The target is the small subunit of nitrite reductase (NADH) from Actinomycetes.

Target sequence: MTVLNDVQVWTTACAYDRLIPGRGVGVLLDDGTQAALFRLDDGSVHAVGNIDPFSGAAVLSRGIVGDRGGRATVQSPLLKQAFALDDGSCLDDPRVSVPVYQVRVTPEGEIQIAA

Starting antibody Fv, with the heavy chain (HC) and light chain (LC) each numbered sequentially: VH: QVQLQQSDAELVKPGASVKISCKASGYKKDFKAFHWVKQKPEQGLEWIGYIILVLDQIKYNEKFKGKATLTADKSSSTAYMQLNSLTSEDSAVYFCKMSAGYYWGQGTTLTVSS VL: DIVMTQSQKFMSTSLGNRVSVTCKASQNINNNLAWFQQKPGQSPKTLIYSASTRFSGVPDRFTGSGSGTDFTLTINNVQSEDLAEYFCQQYQSDPYTFGGGTKLEIK

Predicted structure:
């Protein structure tokens, strides 16, 4: 059944107002997924894996939000590699990436993630 | 005290367009979402759609796509709904309400009369 | 679309009585249900959200219960000012939908 491939399970991660532009929030989802959520200056929300693949530490939510070549990034606080928030690619090593999760913001003010 | 103030009642001719406003005051949080609701006598309430101001994110009830256009001015905390190609079926009271139904505007009565 | 059904369109009661207004969803909406009160000539006012949470300033004689598909608004010790129409609304999924309303008369 092709319809089953389109079914998304949305899990509430946190309130939108918990995010400050340019700062991340780490969340642990019910399935054990650790995600880092970021609010950009335009109000959009992005979710990536919280684990820094170079160190193995769950720290990307504490990273520095920036921009490289028009792409929003987060720079790991430990080892300084930057990851694009749109596709998870490491801009400093093209063989490395982090997971990217779909997000939505509900009119009730919740951020929800599909893992 | 949170207040949603809507624009005044409108009397218009068929085929015209109208733009209804809804201004929030006294609400301190960054996140604001406005819903629009249509109420006709004896027909109950219909949800038209919402706009999330900080994101300029808009969702429409399919019944109202093409009929309604939602916009907002984030700096003034004001939501707008434009209704196009008006017919007598569009005569109703239109309410704005803010996030999860906490606050309602006073309503704007639209009368479409030939 | 999720259909919200309020099976009683009219109810009549006396001061001090207890009444229950029911609302059924055509599919599971968890606790994403609100109750509104609308008095003649006025805009709706929020009574209950999240199925059972009273909105600020709502008297505790209003209680909401239920989850999933079956929901109830209970008004204890009915007062004269409770003359109104009561609507449920689901906000689980778009399009958000309202029940048809229940008009409460007080005799």

Every structure and binding outcome described here is a computed prediction, not a measurement.

## Variant 1: HC 99

The model says that swapping S to I at HC position 99 weakens the interface with the target. This CDR-H3 serine only grazes target P107, and isoleucine does no more. The contacts do not explain the loss, though a bulkier side chain without a hydroxyl may suit the site poorly. The starting sequence remains the working design.

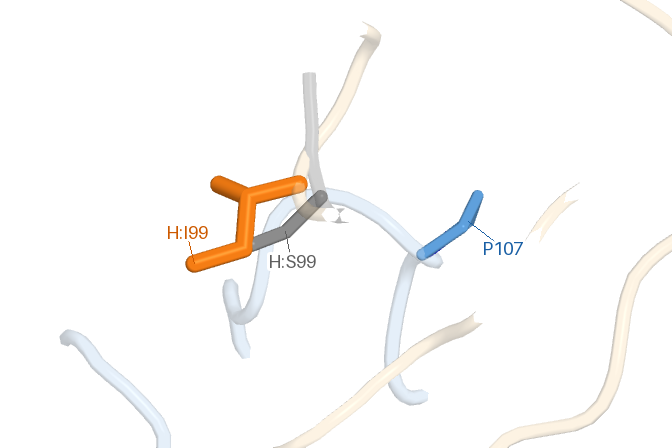
S to I at HC position 99 beside target P107, with the old side chain in gray, the new one in orange and target residues in blue. In every panel, a dashed line is a polar contact in that particular model; the discussion ignores those that don't recur across predictions.

## Variant 2: HC 99

Introducing S to T at HC position 99 leaves predicted affinity essentially unchanged. Threonine rests against target P107 and E108, where serine only brushes P107. Keeping the hydroxyl and adding just a methyl group seems to be tolerated, but the closer fit brings no clear gain, and the swap is not adopted here.

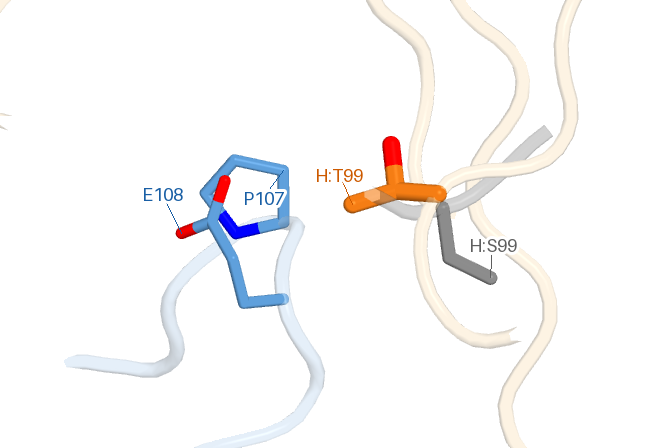
S to T at HC position 99, with target P107 and E108.

## Variant 3: HC 100

After A to P at HC position 100, the binder is predicted to hold the target more tightly than the working design does. Alanine has no stable contact, while proline lightly touches target P107 and E108. So little contact is added that the benefit may come from proline restricting the backbone and holding CDR-H3 in a useful shape. This variant becomes the working design.

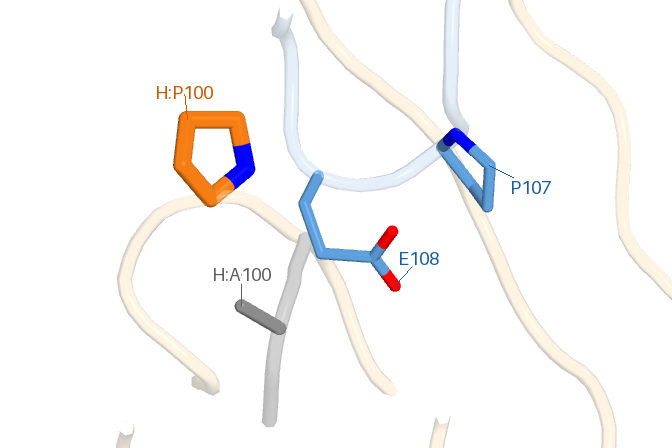
A to P at HC position 100 near target P107 and E108, with the old binder laid onto the new pose.

## Variant 4: HC 99 and 102, LC 55

With S to T at HC position 99, Y to H at HC position 102 and F to H at LC position 55, the variant is expected to outperform the working design as a binder. In the working design, HC S99 now hydrogen-bonds to the backbone of target P107. Threonine keeps that bond and also lies against target E108. HC H102 forms a hydrogen bond to E108, which tyrosine only grazed, and HC P100 settles against the same glutamate. LC position 55, in CDR-L2, has no stable contact with either side chain.

A better fit around E108 is a plausible source of the gain, since histidine can donate a hydrogen bond to a carboxylate. No single swap can be credited, however, and all three are carried forward.

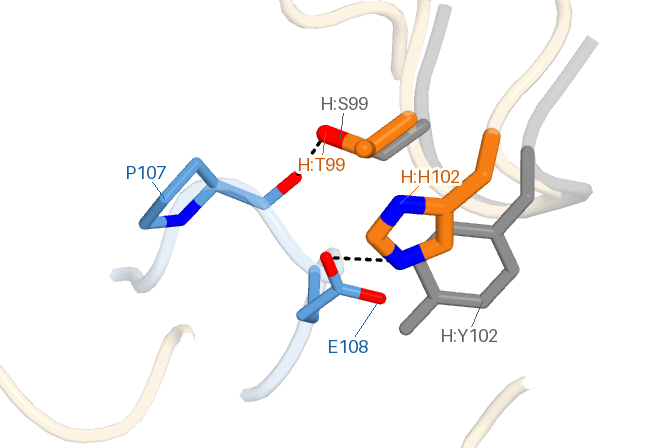
S to T at HC position 99 and Y to H at HC position 102, with target P107 and E108.

## Variant 5: HC 100

The variant with P to T at HC position 100 is dropped, as its predicted binding is far worse. Proline sits against target E108, whereas threonine contacts target D17 instead, and HC T99 gains contact with target P107. The change of partners suggests that the loop sits differently without the ring. Proline has now fared better than both alanine and threonine, consistent with a role in shaping CDR-H3.

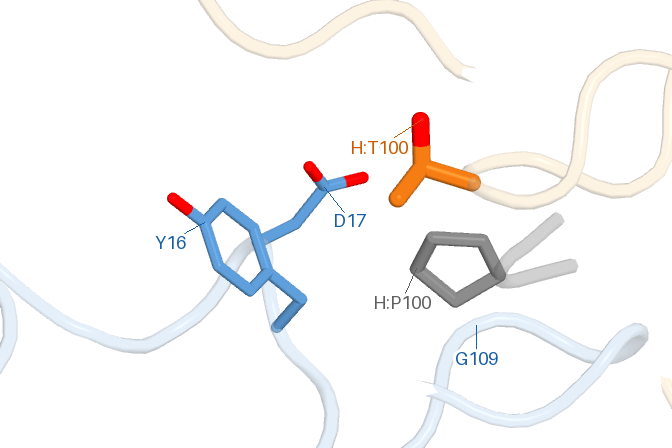
P to T at HC position 100 near target Y16, D17 and G109, with the old binder laid onto the new pose.

## Variant 6: HC 31, LC 91 and 96

According to the model, combining F to N at HC position 31, Y to W at LC position 91 and Y to H at LC position 96 greatly weakens the interface. In the working design, HC F31 of CDR-H1 nestles among target Y16, V105, P107 and G109, and its backbone hydrogen-bonds to target D17. In CDR-L3, Y91 meets target E108 and Y96 meets P107.

The variant binds in a different pose. HC N31 contacts target L78 and bonds to its backbone, LC W91 lies along target P53, S55 and G56 with a bond to the P53 backbone, and LC H96 skims G56. Replacing a well-surrounded phenyl ring with a small polar group may help unseat the binder, but the swaps cannot be separated. None is kept.

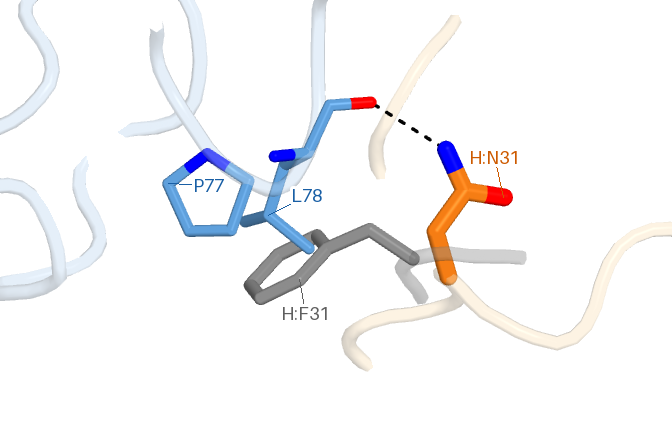
F to N at HC position 31 near target P77 and L78, with the old binder laid onto the new pose.

## Variant 7: HC 30 and 54, LC 96

Introducing D to N at HC position 30, V to L at HC position 54 and Y to R at LC position 96 lowers predicted affinity. HC D30 forms a salt bridge with target R39, despite lying near the like charge of target D17, and neutral asparagine keeps no stable contact. In CDR-H2, V54 rests on target Y16, while leucine only brushes target D42. LC R96 retains the contact with target P107 and adds a salt bridge to target E108.

HC I52 and L55 pick up contacts with target V105 and Y16, respectively. However, HC K29 and the F31 backbone both let go of D17, and HC T99 loses E108. The new salt bridge apparently fails to offset the combined losses, and the working design stands.

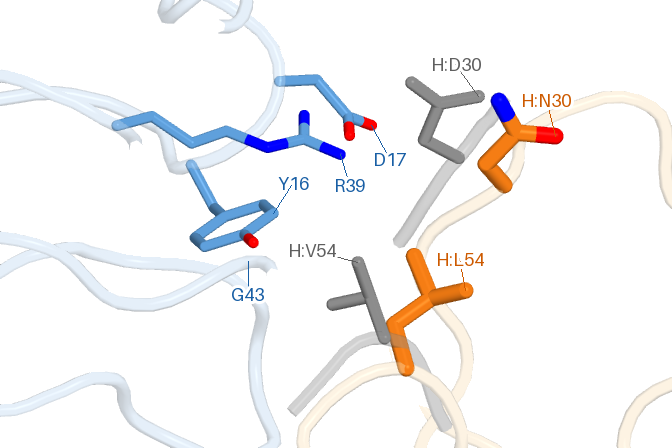
V to L at HC position 54 and D to N at HC position 30, with target Y16, D17, R39 and G43.

## Variant 8: HC 31

After F to W at HC position 31, the modelled hold on the target is far looser than that of the working design. Tryptophan keeps the contacts of phenylalanine and adds a hydrogen bond to the backbone of target P107. Meanwhile, HC Q57 loses its bond to the backbone of target V105. The larger ring may crowd the site and displace CDR-H2, although the contacts alone hardly account for so large a drop. Phenylalanine stays.

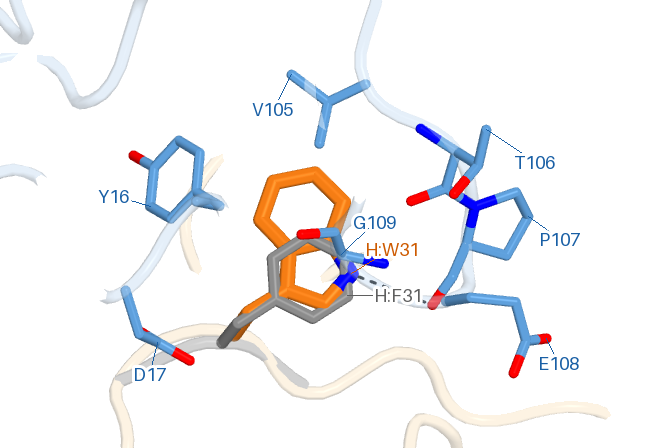
F to W at HC position 31, with target Y16, D17 and V105 through G109.

## Variant 9: HC 54

If V to F at HC position 54 goes ahead, the working design is predicted to remain the better binder. Valine fits against target Y16, whereas phenylalanine makes only glancing contact with target Y16, R39, D42 and G43. HC I52 also loses touch with target P107. As with leucine earlier, the larger side chain appears unable to seat itself on Y16, and valine is retained.

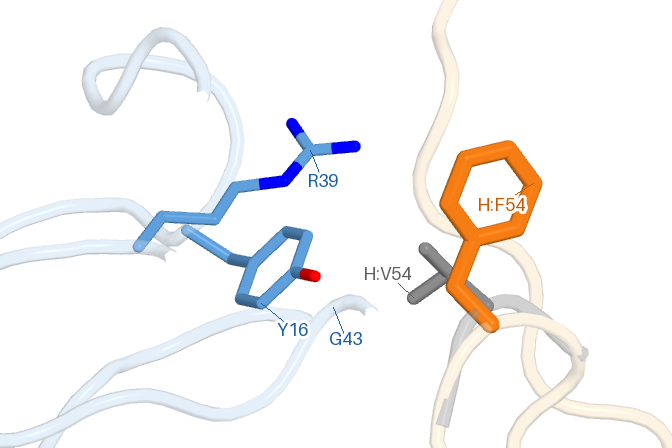
V to F at HC position 54, with target Y16, R39 and G43.

## Variant 10: HC 30

The variant with D to T at HC position 30 is set aside, with weaker predicted binding. Threonine cannot form the salt bridge to target R39 and only grazes target D17, while HC K29 loses its own contact with D17. This single swap suggests that the attraction to R39 is worth more than any repulsion between the two aspartates.

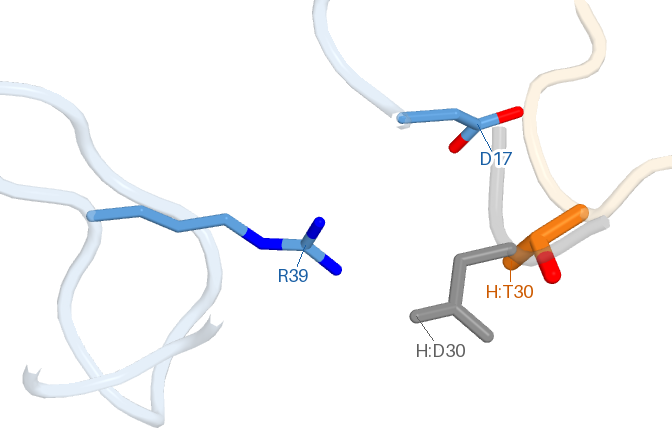
D to T at HC position 30, with target D17 and R39.

## Variant 11: HC 31

The model indicates that F to Y at HC position 31 weakens the interface. Tyrosine preserves the contacts of phenylalanine and adds hydrogen bonds to the backbone of target T106 and P107, and HC D30 gains contact with target R39. However, HC I52 loses P107, and HC Q57 again loses its bond to target V105. Both enlarged rings thus gain polar contacts while CDR-H2 loses some, which suggests there is little spare room here. The swap is not kept.

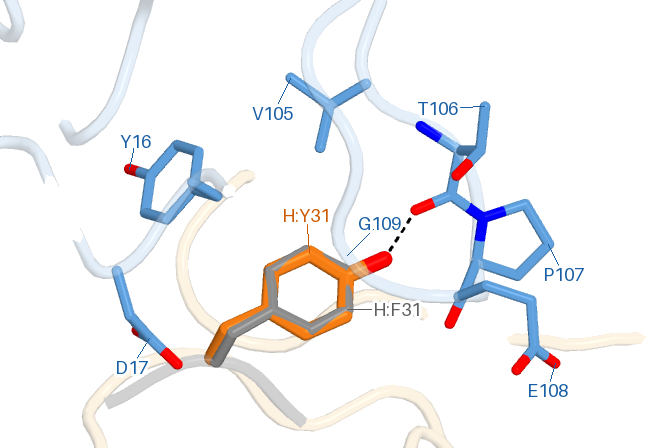
F to Y at HC position 31, with target Y16, D17 and V105 through G109.

## Variant 12: HC 31 and 55, LC 91

Introducing F to Y at HC position 31, L to T at HC position 55 and Y to R at LC position 91 sharply reduces predicted affinity. The model cannot place this binder reliably, so no new contacts can be assigned. The swaps alter the ring at HC 31, the leucine that covers target G43 and V105, and the tyrosine beside target E108. Tyrosine at HC 31 costs less on its own, so one or both of the other swaps probably add to the loss. The working design is unchanged.

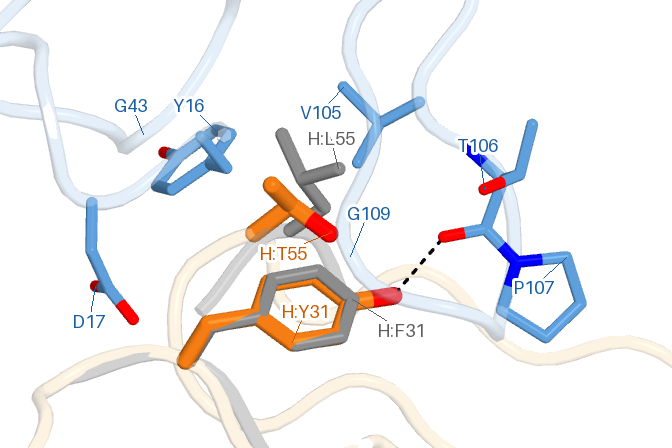
F to Y at HC position 31 and L to T at HC position 55, with target Y16, D17, G43, V105, T106, P107 and G109.

## Variant 13: HC 52

After I to K at HC position 52, the binder is expected to hold the target much more loosely than the working design does. This CDR-H2 isoleucine lies against target P107, while lysine hydrogen-bonds to the backbone of target V105 instead. HC F31, A33 and Y50 all lose contact with P107. HC T99 and LC Y91 gain contact with it, and HC D30 adds a backbone hydrogen bond to target D17, but these do not compensate. A charged side chain probably disrupts the nonpolar cluster around the target proline, and isoleucine stays.

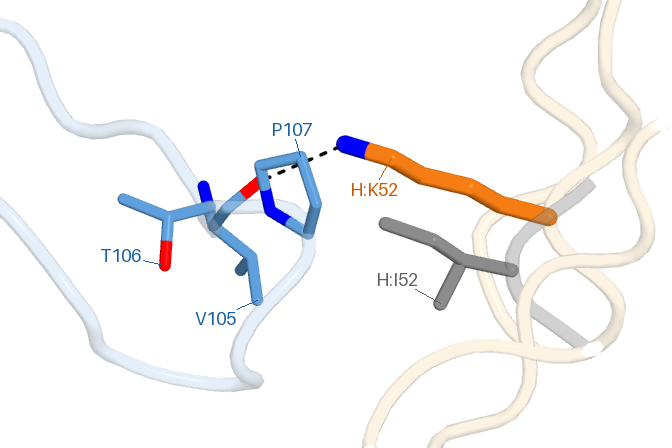
I to K at HC position 52, with target V105, T106 and P107.

## Variant 14: LC 91

With Y to A at LC position 91, the variant is predicted to roughly match the working design as a binder. Alanine still contacts target E108, so the aromatic ring appears to contribute little. With no gain, tyrosine is retained.

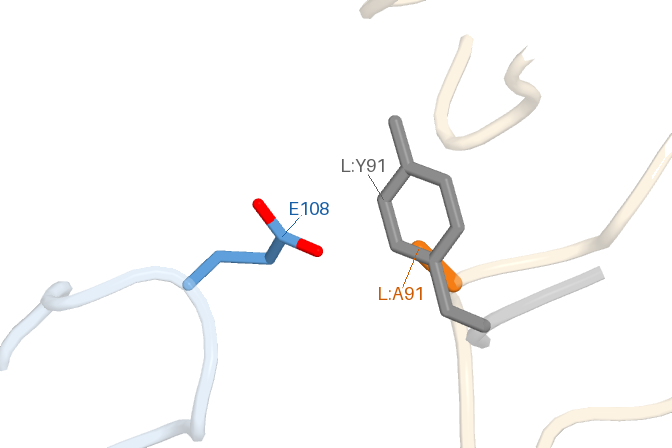
Y to A at LC position 91, with target E108.

## Variant 15: HC 53 and 99, LC 32

The variant with L to P at HC position 53, T to S at HC position 99 and N to L at LC position 32 shows no clear gain or loss in predicted binding. HC 53 and LC 32 have no stable target contact before or after. HC S99 hydrogen-bonds to target E108, replacing threonine's bond to the target P107 backbone and its snug fit against E108. HC L55 trades target G43 for Y16, and HC I52 loses P107. Either small hydroxyl residue seems workable at HC 99, in line with variant 2. The swaps are not carried forward.

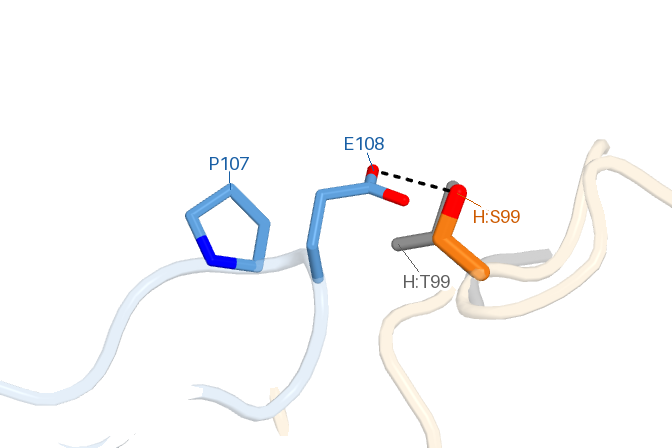
T to S at HC position 99, with target P107 and E108.

## Variant 16: HC 31

In the model, F to I at HC position 31 weakens the interface. Isoleucine keeps the contacts with target Y16 and G109 and the backbone bond to target D17, but no longer reaches target V105 or P107. HC D30 gains a backbone hydrogen bond to D17 without making up the difference. Nonpolar character alone seems insufficient, and the flat phenyl ring probably spans the site better. Phenylalanine is kept.

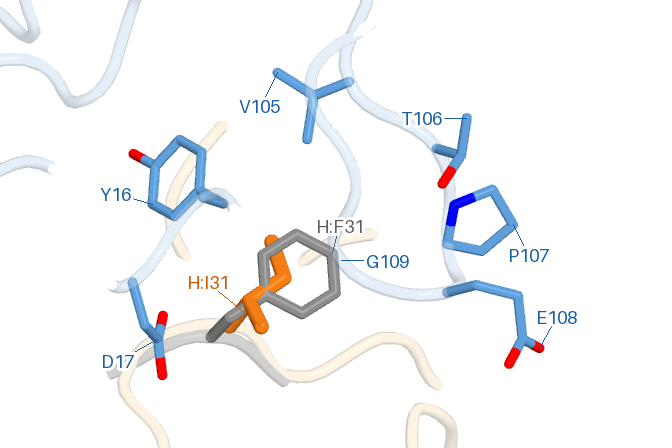
F to I at HC position 31, with target Y16, D17 and V105 through G109.

## Variant 17: HC 55 and 102, LC 91

Introducing L to R at HC position 55, H to R at HC position 102 and Y to D at LC position 91 greatly decreases computed affinity. HC R55 covers target G43 and V105 as leucine did, but brings a charge to a nonpolar contact. HC R102 replaces the hydrogen bond to target E108 with a salt bridge, while LC D91 places a negative charge beside that same glutamate. HC P100 loses E108, and HC I52 loses target P107. Because alanine is tolerated at LC 91, repulsion is a likelier problem there than loss of the ring, though no swap is isolated. The variant is discarded.

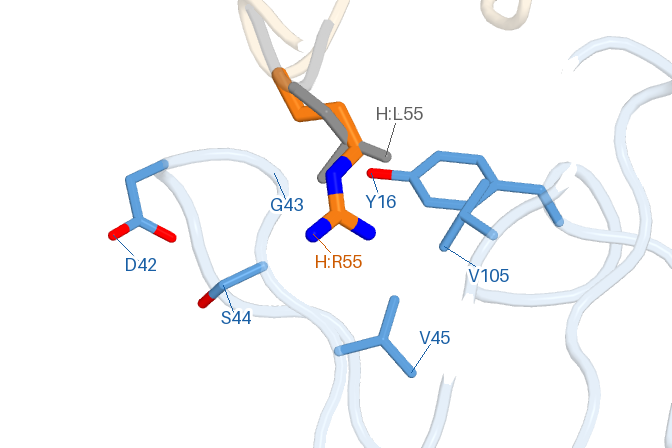
L to R at HC position 55, with target Y16, D42, G43, S44, V45 and V105.

## Final design and target preferences

The best design overall is variant 4. It carries S to T at position 99, A to P at position 100 and Y to H at position 102 in the HC, and F to H at position 55 in the LC. Its predicted binding is far better than that of the starting design, and its interface is modelled with confidence.

Final sequence: VH: QVQLQQSDAELVKPGASVKISCKASGYKKDFKAFHWVKQKPEQGLEWIGYIILVLDQIKYNEKFKGKATLTADKSSSTAYMQLNSLTSEDSAVYFCKMTPGHYWGQGTTLTVSS VL: DIVMTQSQKFMSTSLGNRVSVTCKASQNINNNLAWFQQKPGQSPKTLIYSASTRHSGVPDRFTGSGSGTDFTLTINNVQSEDLAEYFCQQYQSDPYTFGGGTKLEIK

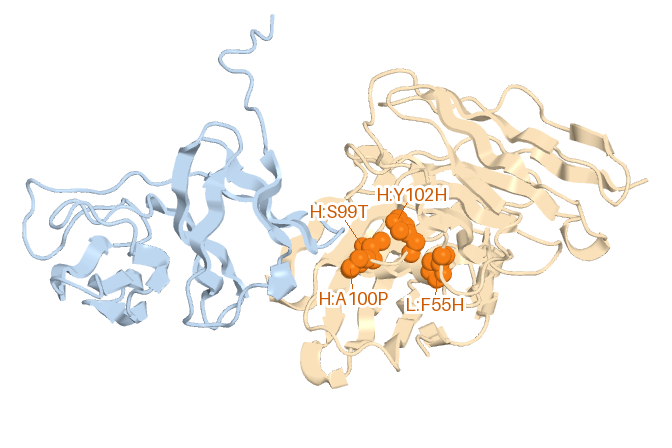
The whole final complex, with the target in pale blue, the binder in pale orange and side chains that differ from the start as orange spheres.

The predictions favor a close, largely nonpolar fit around target P107, supplied by HC F31, A33, H35, Y50 and I52 and by LC Y96. Phenylalanine is preferred at HC 31, where it also reaches target Y16, V105 and G109, and isoleucine is preferred over lysine at HC 52. Nearby, compact HC V54 suits Y16, HC L55 covers target G43 and V105, and HC Q57 bonds to the V105 backbone.

Among the polar contacts, the predictions favor aspartate at HC 30 to pair with target R39, with HC K29 alongside target D17. Around target E108 they favor serine or threonine at HC 99 and proline at HC 100. HC H102 supplies a hydrogen bond to E108, though its benefit is seen only in combination, and LC 91 accepts either tyrosine or alanine.

The predictions argue against enlarging or shrinking HC F31, adding bulk at HC 54, placing isoleucine at HC 99, and removing the HC 30 charge or the HC 100 proline. They also discourage lysine within the cluster around P107 and, less certainly, an acidic residue beside E108. Extra hydrogen bonds or salt bridges do not pay off in these models when they disturb the existing fit.